Student: The target is a MarR family winged helix-turn-helix transcriptional regulator from Salinivibrio: MEPFPSAACQAFKKQILAFRALVSQEFHPVQMMIFLDVINQPKGTVTASYVQHAYGVSQVSASRHCRALTKRVNANRAGHDLCYWQLDDYDFRTKVLVLTEKGEQVAEEMRQHFSR

The starting minibinder is: HSRELYEEAEELIEELEEKLKELEKQGLEGEEEAELLRQLIQKIKRYNKQGKPPPSKKKLKRAKQFLQRIKNGDDDDNFDDDDDDDDDEDDDQ

Structure prediction before any mutation:
């Protein structure tokens, strides 16, 4: 079996290690993907429904992953505080994920790991 | 019809404020939902000032749906049948 390219393998490992160091040793891969979407998509795009359909997870799982990016998963468990819920300005019934100040700082530090 | 929409909006604000007080008593358990209700109340009040058009009937229906979901503890944000009309023409400045 041919080995994977060493540079590509190292880059991937460094990106994961950086997320774990900046955010949490238990930063779930789906939550990493949601966070990248909040950074890269137009504001107002990322909802729990978006996550459910983009990543093929249940509604309950999508909601839990989104909450894990916010200040609290529930009353007993803190989240990563990378995002917060904001009510959509026009829809009156949809909440969307938006970066916190901490989320913006983490995104800026991660940028160097994605530049090439 | 504008007077009816203003009256409907005021009644909804009262309902939202009642639920908000309930959530505020729950501390951390109600914190997220309380903040979202504060945002919703503020948005409705922005429309419900003298000299501005009231929120459309569709917007008020959607706000009531949001309140009901909070009352039920439901996080499902998939909607299907009442978003095929345009009800936000030129009133969101």
């Amino acid at each position: 079996m041919e080995p994977f390219p060493s540079a590509a393998c190292q880059a991937f490992k460094k990106q994961i290690l950086a997320f774990r160091a900046l955010v949490s040793q238990e930063f779930h891969p789906v939550q990493m993907m949601i966070f990248l979407d909040v950074i890269n998509q137009p504001k107002g795009t990322v909802t729990a429904s978006y996550v459910q359909h983009a990543y093929g997870v249940s509604q309950v799982s999508a909601s839990r992953h989104c909450r894990a990016l916010t200040k609290r998963v529930n009353a007993n468990r803190a989240g990563h505080d990378l995002c917060y819920w904001q009510l959509d300005d026009y829809d009156f019934r949809t909440k969307v994920l938006v970066l916190t100040e901490k989320g913006e700082q983490v995104a800026e530090e991660m940028r160097q790991h994605f530049s090439r | 019809h504008s007077r009816e929409l203003y009256e409907e909006a005021e009644e909804l604000i009262e309902e939202l404020e009642e639920k908000l007080k309930e959530l505020e008593k729950q501390g951390l358990e109600g914190e997220e939902e309380a903040e979202l209700l504060r945002q919703l109340i503020q948005k409705i009040k922005r429309y419900n000032k003298q000299g501005k058009p009231p929120p459309s009937k569709k917007k008020l229906k959607r706000a009531k749906q949001f309140l009901q979901r909070i009352k039920n503890g439901d996080d499902d944000d998939n909607f299907d049948d009442d978003d095929d009309d345009d009800d936000d023409e030129d009133d969101d400045q």

Tutor: Every structure here, and every verdict on whether binding improves, weakens or holds, is computed rather than measured.

Student: The first round is Q65R. On binder helix 3, Gln65 hydrogen-bonds to the target's Arg93. What happens?

Tutor: The modelled interaction gets much weaker. The hydrogen bond gives way to two neighbouring positive charges, which probably repel, and salt bridges to target Arg67 and Lys95 disappear elsewhere.

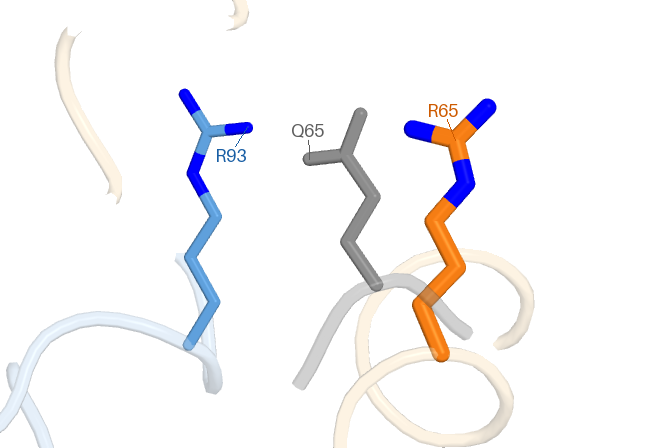
Q65R beside target Arg93, with the old side chain gray, the new one orange and the target blue. Each close-up shows one of several predicted models, with close polar atoms joined by dashes; the text goes by what most predictions agree on, which may be fewer bonds.

Student: What about F79L? Phe79, in the binder's tail loop, rests against target Arg93.

Tutor: That gives a poorer predicted binder. Leu79 finds no lasting partner, perhaps because it lacks a flat ring to lay against arginine.

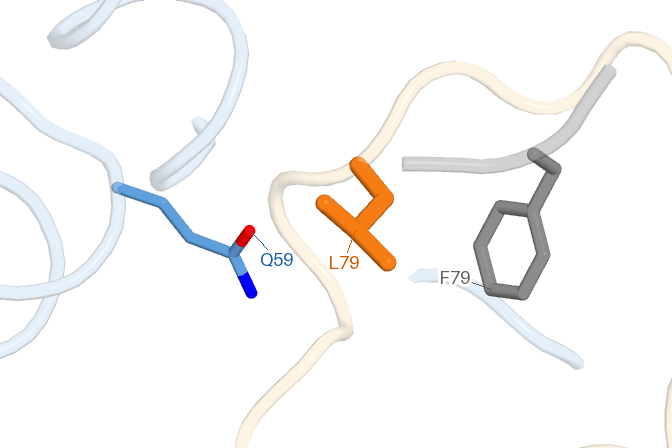
F79L near target Gln59, with the old binder laid onto the new pose.

Student: Next come Y47R, D75E and D82F. Tyr47, on binder helix 2, touches target Phe92. In the tail, Asp75 bonds with target Gln59, Ser63, Arg67 and Lys95, while Asp82 has no stable contact.

Tutor: Together they make the modelled interaction far weaker, so the starting design stays the current lead. Arg47 and Phe82 hold nothing steadily, and Glu75 only grazes target Arg67 and Lys95. Losing the aspartate's polar network may matter, but no replacement is isolated.

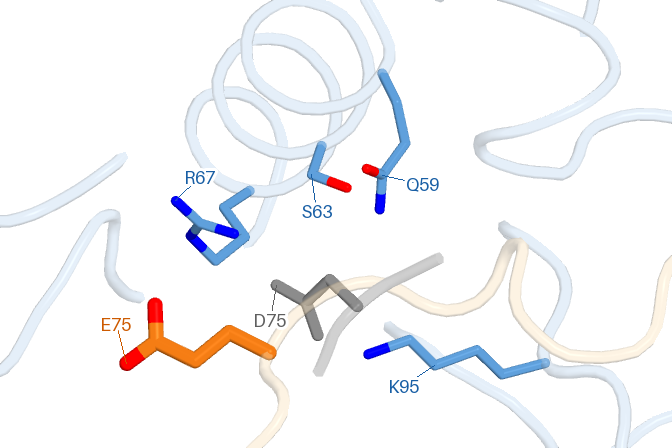
D75E with target Gln59, Ser63, Arg67 and Lys95.

Student: And R62E? Arg62, on binder helix 3, forms a salt bridge with target Asp91 and lies against target Arg93.

Tutor: This is a better predicted binder and becomes the current lead. Glu62 fits against target Asp91, Phe92 and Arg93 and hydrogen-bonds to the Phe92 backbone. That bond, plus relief from repulsion with Arg93, plausibly outweighs having an acid beside Asp91.

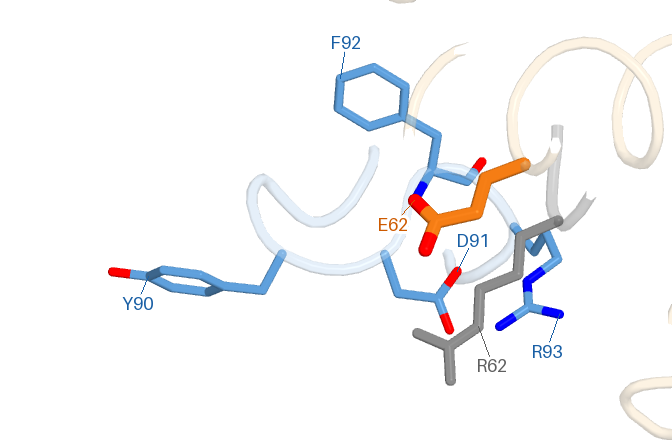
R62E with target Tyr90, Asp91, Phe92 and Arg93.

Student: Now L28K, L36R and L40F, all on binder helix 2. Leu28 touches target Arg72 and Ala75; Leu36, target Trp85, Leu87 and Lys95; and Leu40, target Leu87 and Phe92.

Tutor: The result is a far poorer predicted binder, with no reliable placement from which to read contacts. Added positive charge near basic target residues could be responsible, as could crowding of the hydrophobic patch.

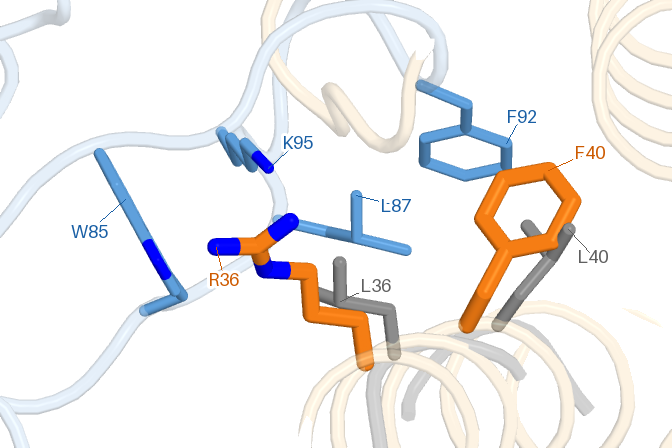
L36R and L40F laid onto the earlier pose, with target Trp85, Leu87, Phe92 and Lys95.

Student: How about K59E, R69D and D77Q? On binder helix 3, Lys59 touches target Phe92 and bonds to the target backbone at Asp89 and Tyr90, as Arg69 does at Arg93. The tail's Asp77 brushes target Gln59.

Tutor: The modelled interaction gets much weaker, and the binder moves. Glu59 keeps only the Phe92 contact, Asp69 forms a salt bridge with Arg93, and Gln77 has no regular partner. The new bridge apparently cannot offset the combined losses.

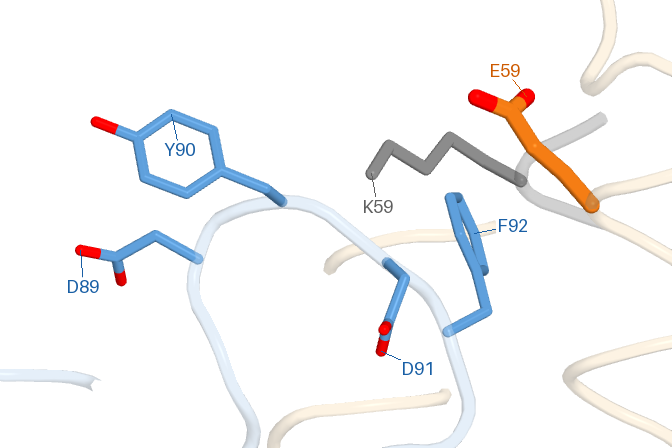
K59E with target Asp89, Tyr90, Asp91 and Phe92.

Student: What if K59Q alone replaces that backbone-bonding lysine?

Tutor: It is a poorer predicted binder. In a shifted pose, binder Gln59 still meets target Phe92 but makes neither backbone bond. Lysine's reach and charge probably suit this acidic target loop in the current lead.

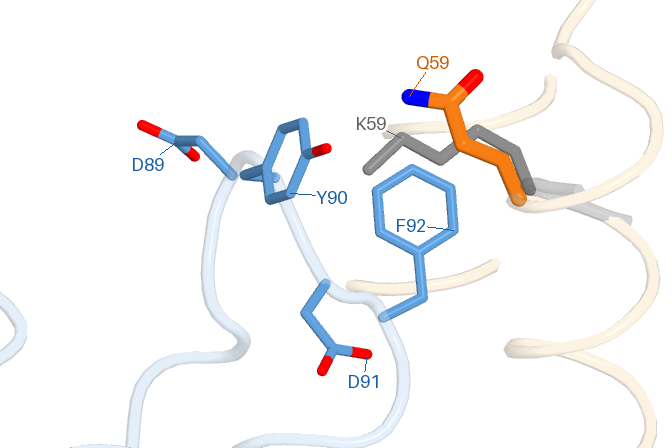
K59Q beside target Asp89, Tyr90, Asp91 and Phe92.

Student: Then F79M. In the current lead, binder Phe79 only skims target Arg93.

Tutor: The modelled interaction is essentially unchanged, and the replacement is not kept. Met79 just reaches target Gln59, seemingly trading one marginal contact for another.

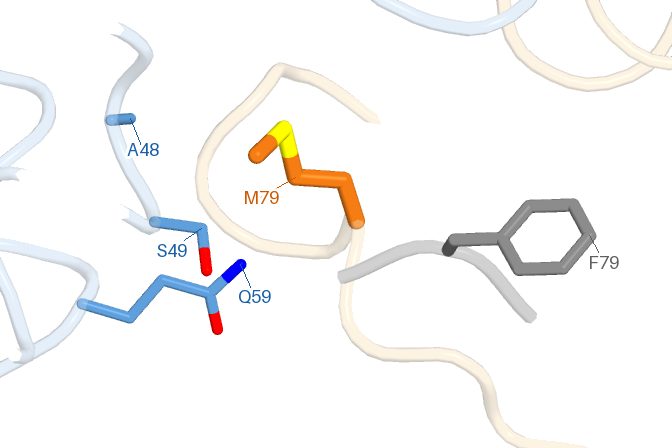
F79M near target Ala48, Ser49 and Gln59, with the old binder laid onto the new pose.

Student: What does E62D do? Binder Glu62 lies along target Asp91 to Arg93 and bonds to the Phe92 backbone.

Tutor: It weakens the modelled interaction. The pose changes, and Asp62 gains a salt bridge with Arg93 but loses Phe92, backbone bond included. Since the charge is the same, glutamate's extra length seems to matter.

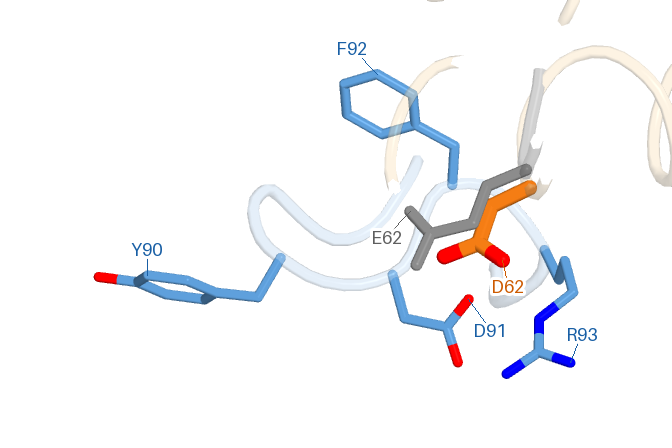
E62D with target Tyr90, Asp91, Phe92 and Arg93.

Student: Another round combines K43Y, K59N and R69E. Lys43, on binder helix 2, touches target Leu87 and Phe92 and pairs with target Asp89. Binder Lys59 and Arg69 hold that target loop's backbone.

Tutor: This makes a much poorer predicted binder, whose position is uncertain. Removing three positive side chains around a largely acidic loop is a plausible cause, though their shares cannot be separated.

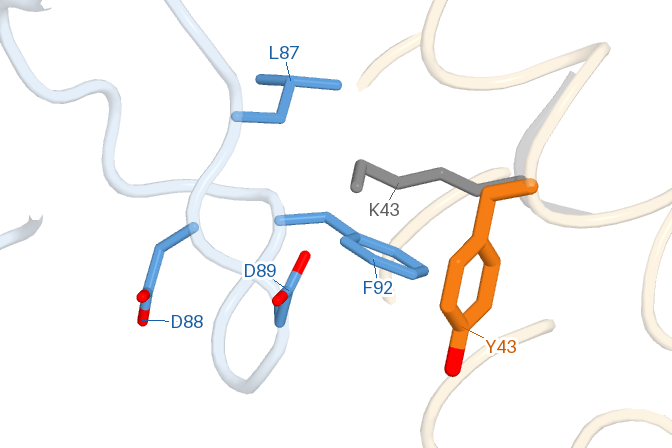
K43Y with target Leu87, Asp88, Asp89 and Phe92.

Student: And F79D, where the binder's ring makes that faint contact with target Arg93?

Tutor: Predicted binding stays about level, so the current lead stands. The binder shifts, and Asp79 settles on nothing. The ring apparently contributes little in this design.

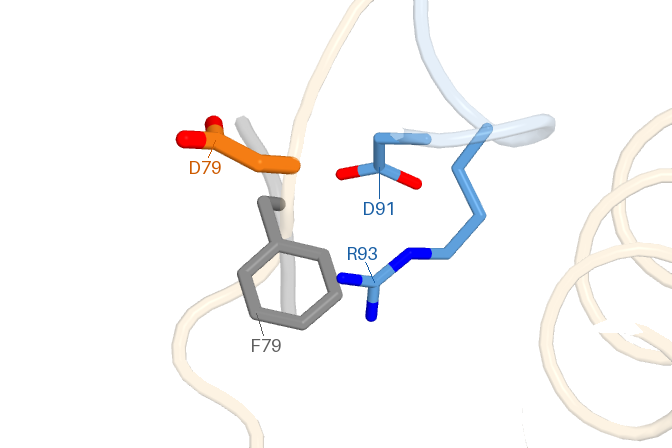
F79D with target Asp91 and Arg93.

Student: What about Q39V? On binder helix 2, Gln39 hydrogen-bonds to the target strand's backbone at Trp85 and Leu87.

Tutor: The modelled interaction becomes far weaker, and no dependable pose emerges. Valine's short, nonpolar side chain cannot make those bonds, which suggests that glutamine anchors the helix to the strand.

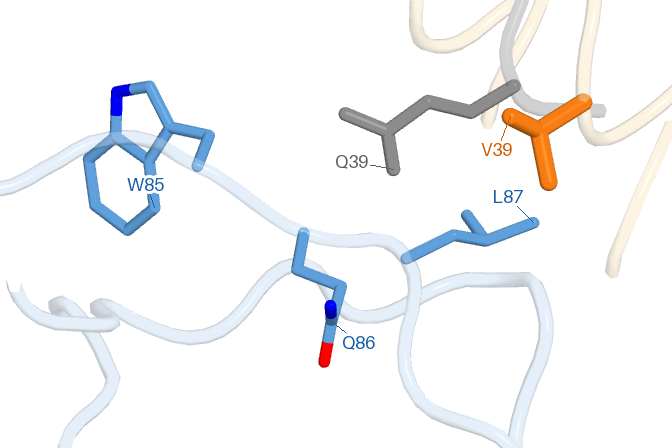
Q39V with target Trp85, Gln86 and Leu87.

Student: Next is D84Y, at a binder tail position with no persistent target contact.

Tutor: It is neither a better nor a poorer predicted binder, and is not carried forward. Tyr84 lies against target Val60 and Arg64 in an altered pose. The contacts do not explain why this brings no gain.

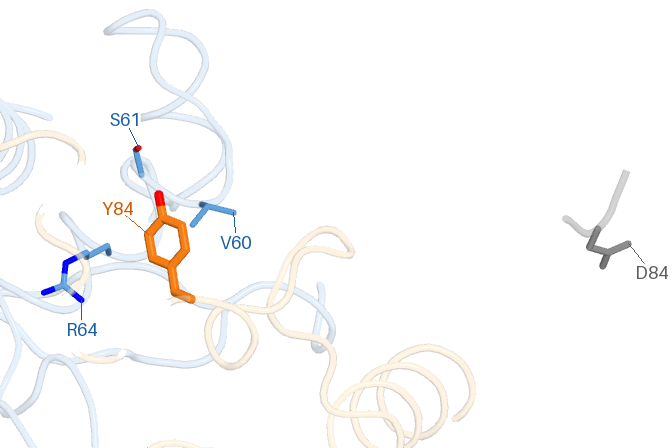
D84Y near target Val60, Ser61 and Arg64, with the old binder laid onto the new pose.

Student: How do E29I, Q39M and E62H fare? Glu29, on binder helix 2, touches target Ala75, while binder Gln39 and Glu62 bond to the target backbone.

Tutor: The modelled interaction gets much weaker, leaving no trustworthy pose. Both backbone-bonding residues were sensitive to single replacements, so their loss is a likely cause, although E29I may contribute.

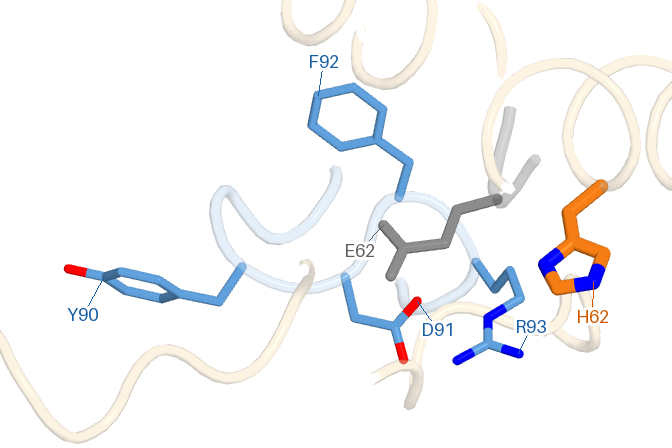
E62H laid onto the earlier pose, with target Tyr90, Asp91, Phe92 and Arg93.

Student: Now K59Q, F66L and D76T. Binder Lys59 contacts target Asp89, Tyr90 and Phe92. Phe66, also on helix 3, touches target Leu87 and Arg93, and the tail's Asp76 grazes target Gln59.

Tutor: The modelled interaction gets stronger, and all three join R62E in the current lead. The pose shifts: binder Gln59 keeps Phe92 and the Tyr90 backbone bond, Leu66 keeps Leu87, and Thr76 hydrogen-bonds to target Lys95. Binder Asp77 also gains target Ala48 and Ser63. Because K59Q alone was unfavorable, the benefit probably comes from the other replacements or from the combination.

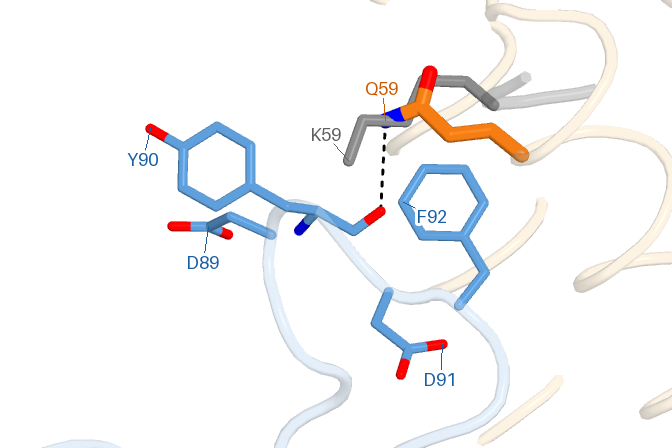
K59Q with target Asp89, Tyr90, Asp91 and Phe92.

Student: What does F79M do here? Binder Phe79 now nestles among target Ala48, Ser49, Gln52, Gln59 and Ala62.

Tutor: This time it yields a far poorer predicted binder. Met79 lies against target Arg93 instead, and binder Leu28 and Glu29 lose their contacts. The same replacement probably costs more now because the ring has a site to fill.

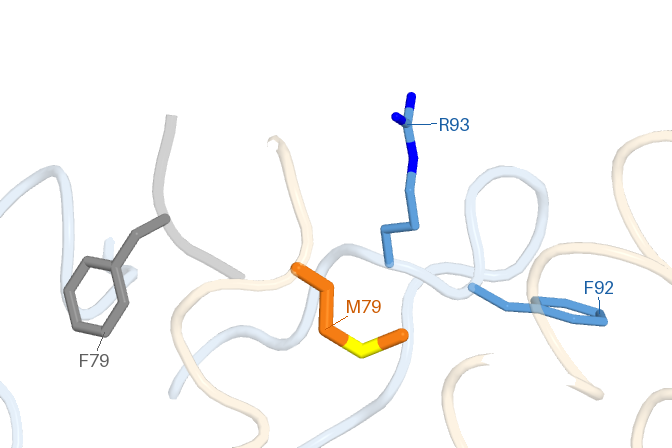
F79M near target Phe92 and Arg93, with the old binder laid onto the new pose.

Student: And D80E? Asp80, in the binder's tail, scarcely meets target Ser49.

Tutor: The modelled interaction is much weaker. Glu80 only brushes target Arg93, which does not explain so large a change. Binder Phe79 also picks up Arg93, and binder Leu28 loses its packing, so a wider rearrangement may be responsible.

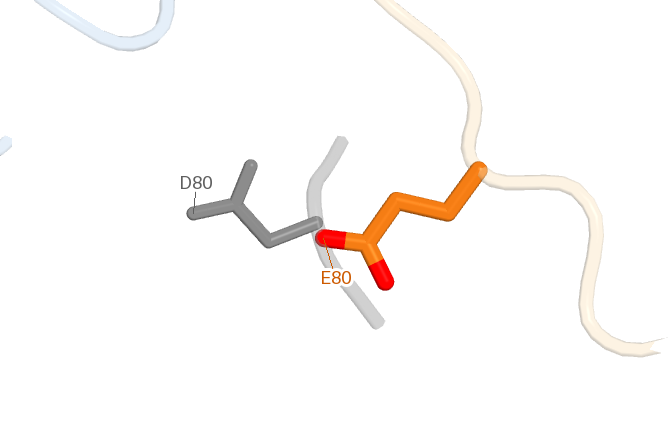
D80E, with the old binder laid onto the new pose and no target residue close enough to draw.

Student: What about F79T, replacing the binder's ring in its site around target Ala48 and Gln59?

Tutor: A much poorer predicted binder results. Thr79 sits against target Arg93 and Thr94, while binder Asn78 loses both. Threonine is probably too small to fill the ring's place.

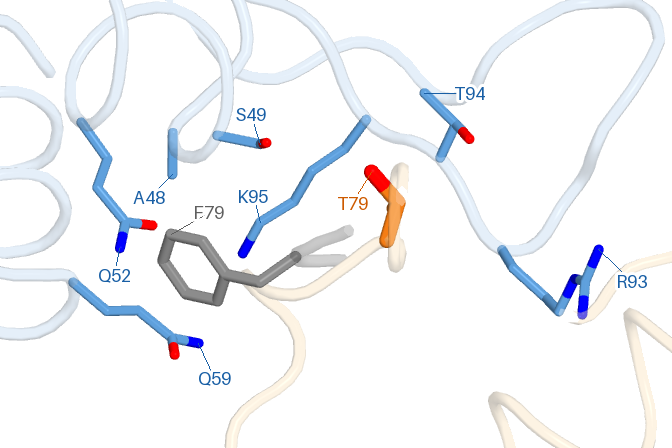
F79T with target Ala48, Ser49, Gln52, Gln59, Arg93, Thr94 and Lys95.

Student: Which design comes out best overall?

Tutor: The one carrying K59Q, R62E, F66L and D76T, a far better predicted binder than the start: HSRELYEEAEELIEELEEKLKELEKQGLEGEEEAELLRQLIQKIKRYNKQGKPPPSKKQLKEAKQLLQRIKNGDDTDNFDDDDDDDDDEDDDQ

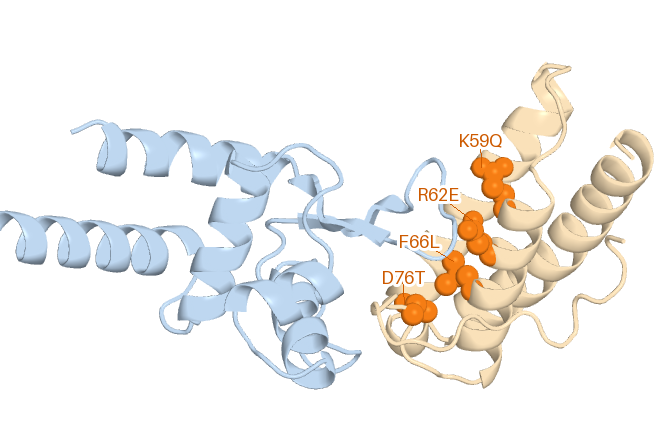
The final complex, with the target pale blue, the binder pale orange and the side chains that differ from the start as orange spheres.

Student: So what does this target want from a binder?

Tutor: The predictions favor hydrophobic packing around target Leu87 and Phe92, supplied by binder Leu36, Leu40, Ala63 and Leu66, with binder Lys43 adding a salt bridge to target Asp89. They also favor polar side chains long enough to reach the target backbone, especially binder Gln39 and Glu62. At binder position 59, glutamine beats lysine only in combination with other replacements.

In the binder's tail, they favor Asp75, Thr76 and Asp77 as polar partners for target Ser63 and Lys95, and phenylalanine at 79 once it sits against the target's helices. They argue against arginine at binder positions 62 or 65 near target Arg93, shorter side chains at 39 or 62, and even the conservative change to glutamate at 80.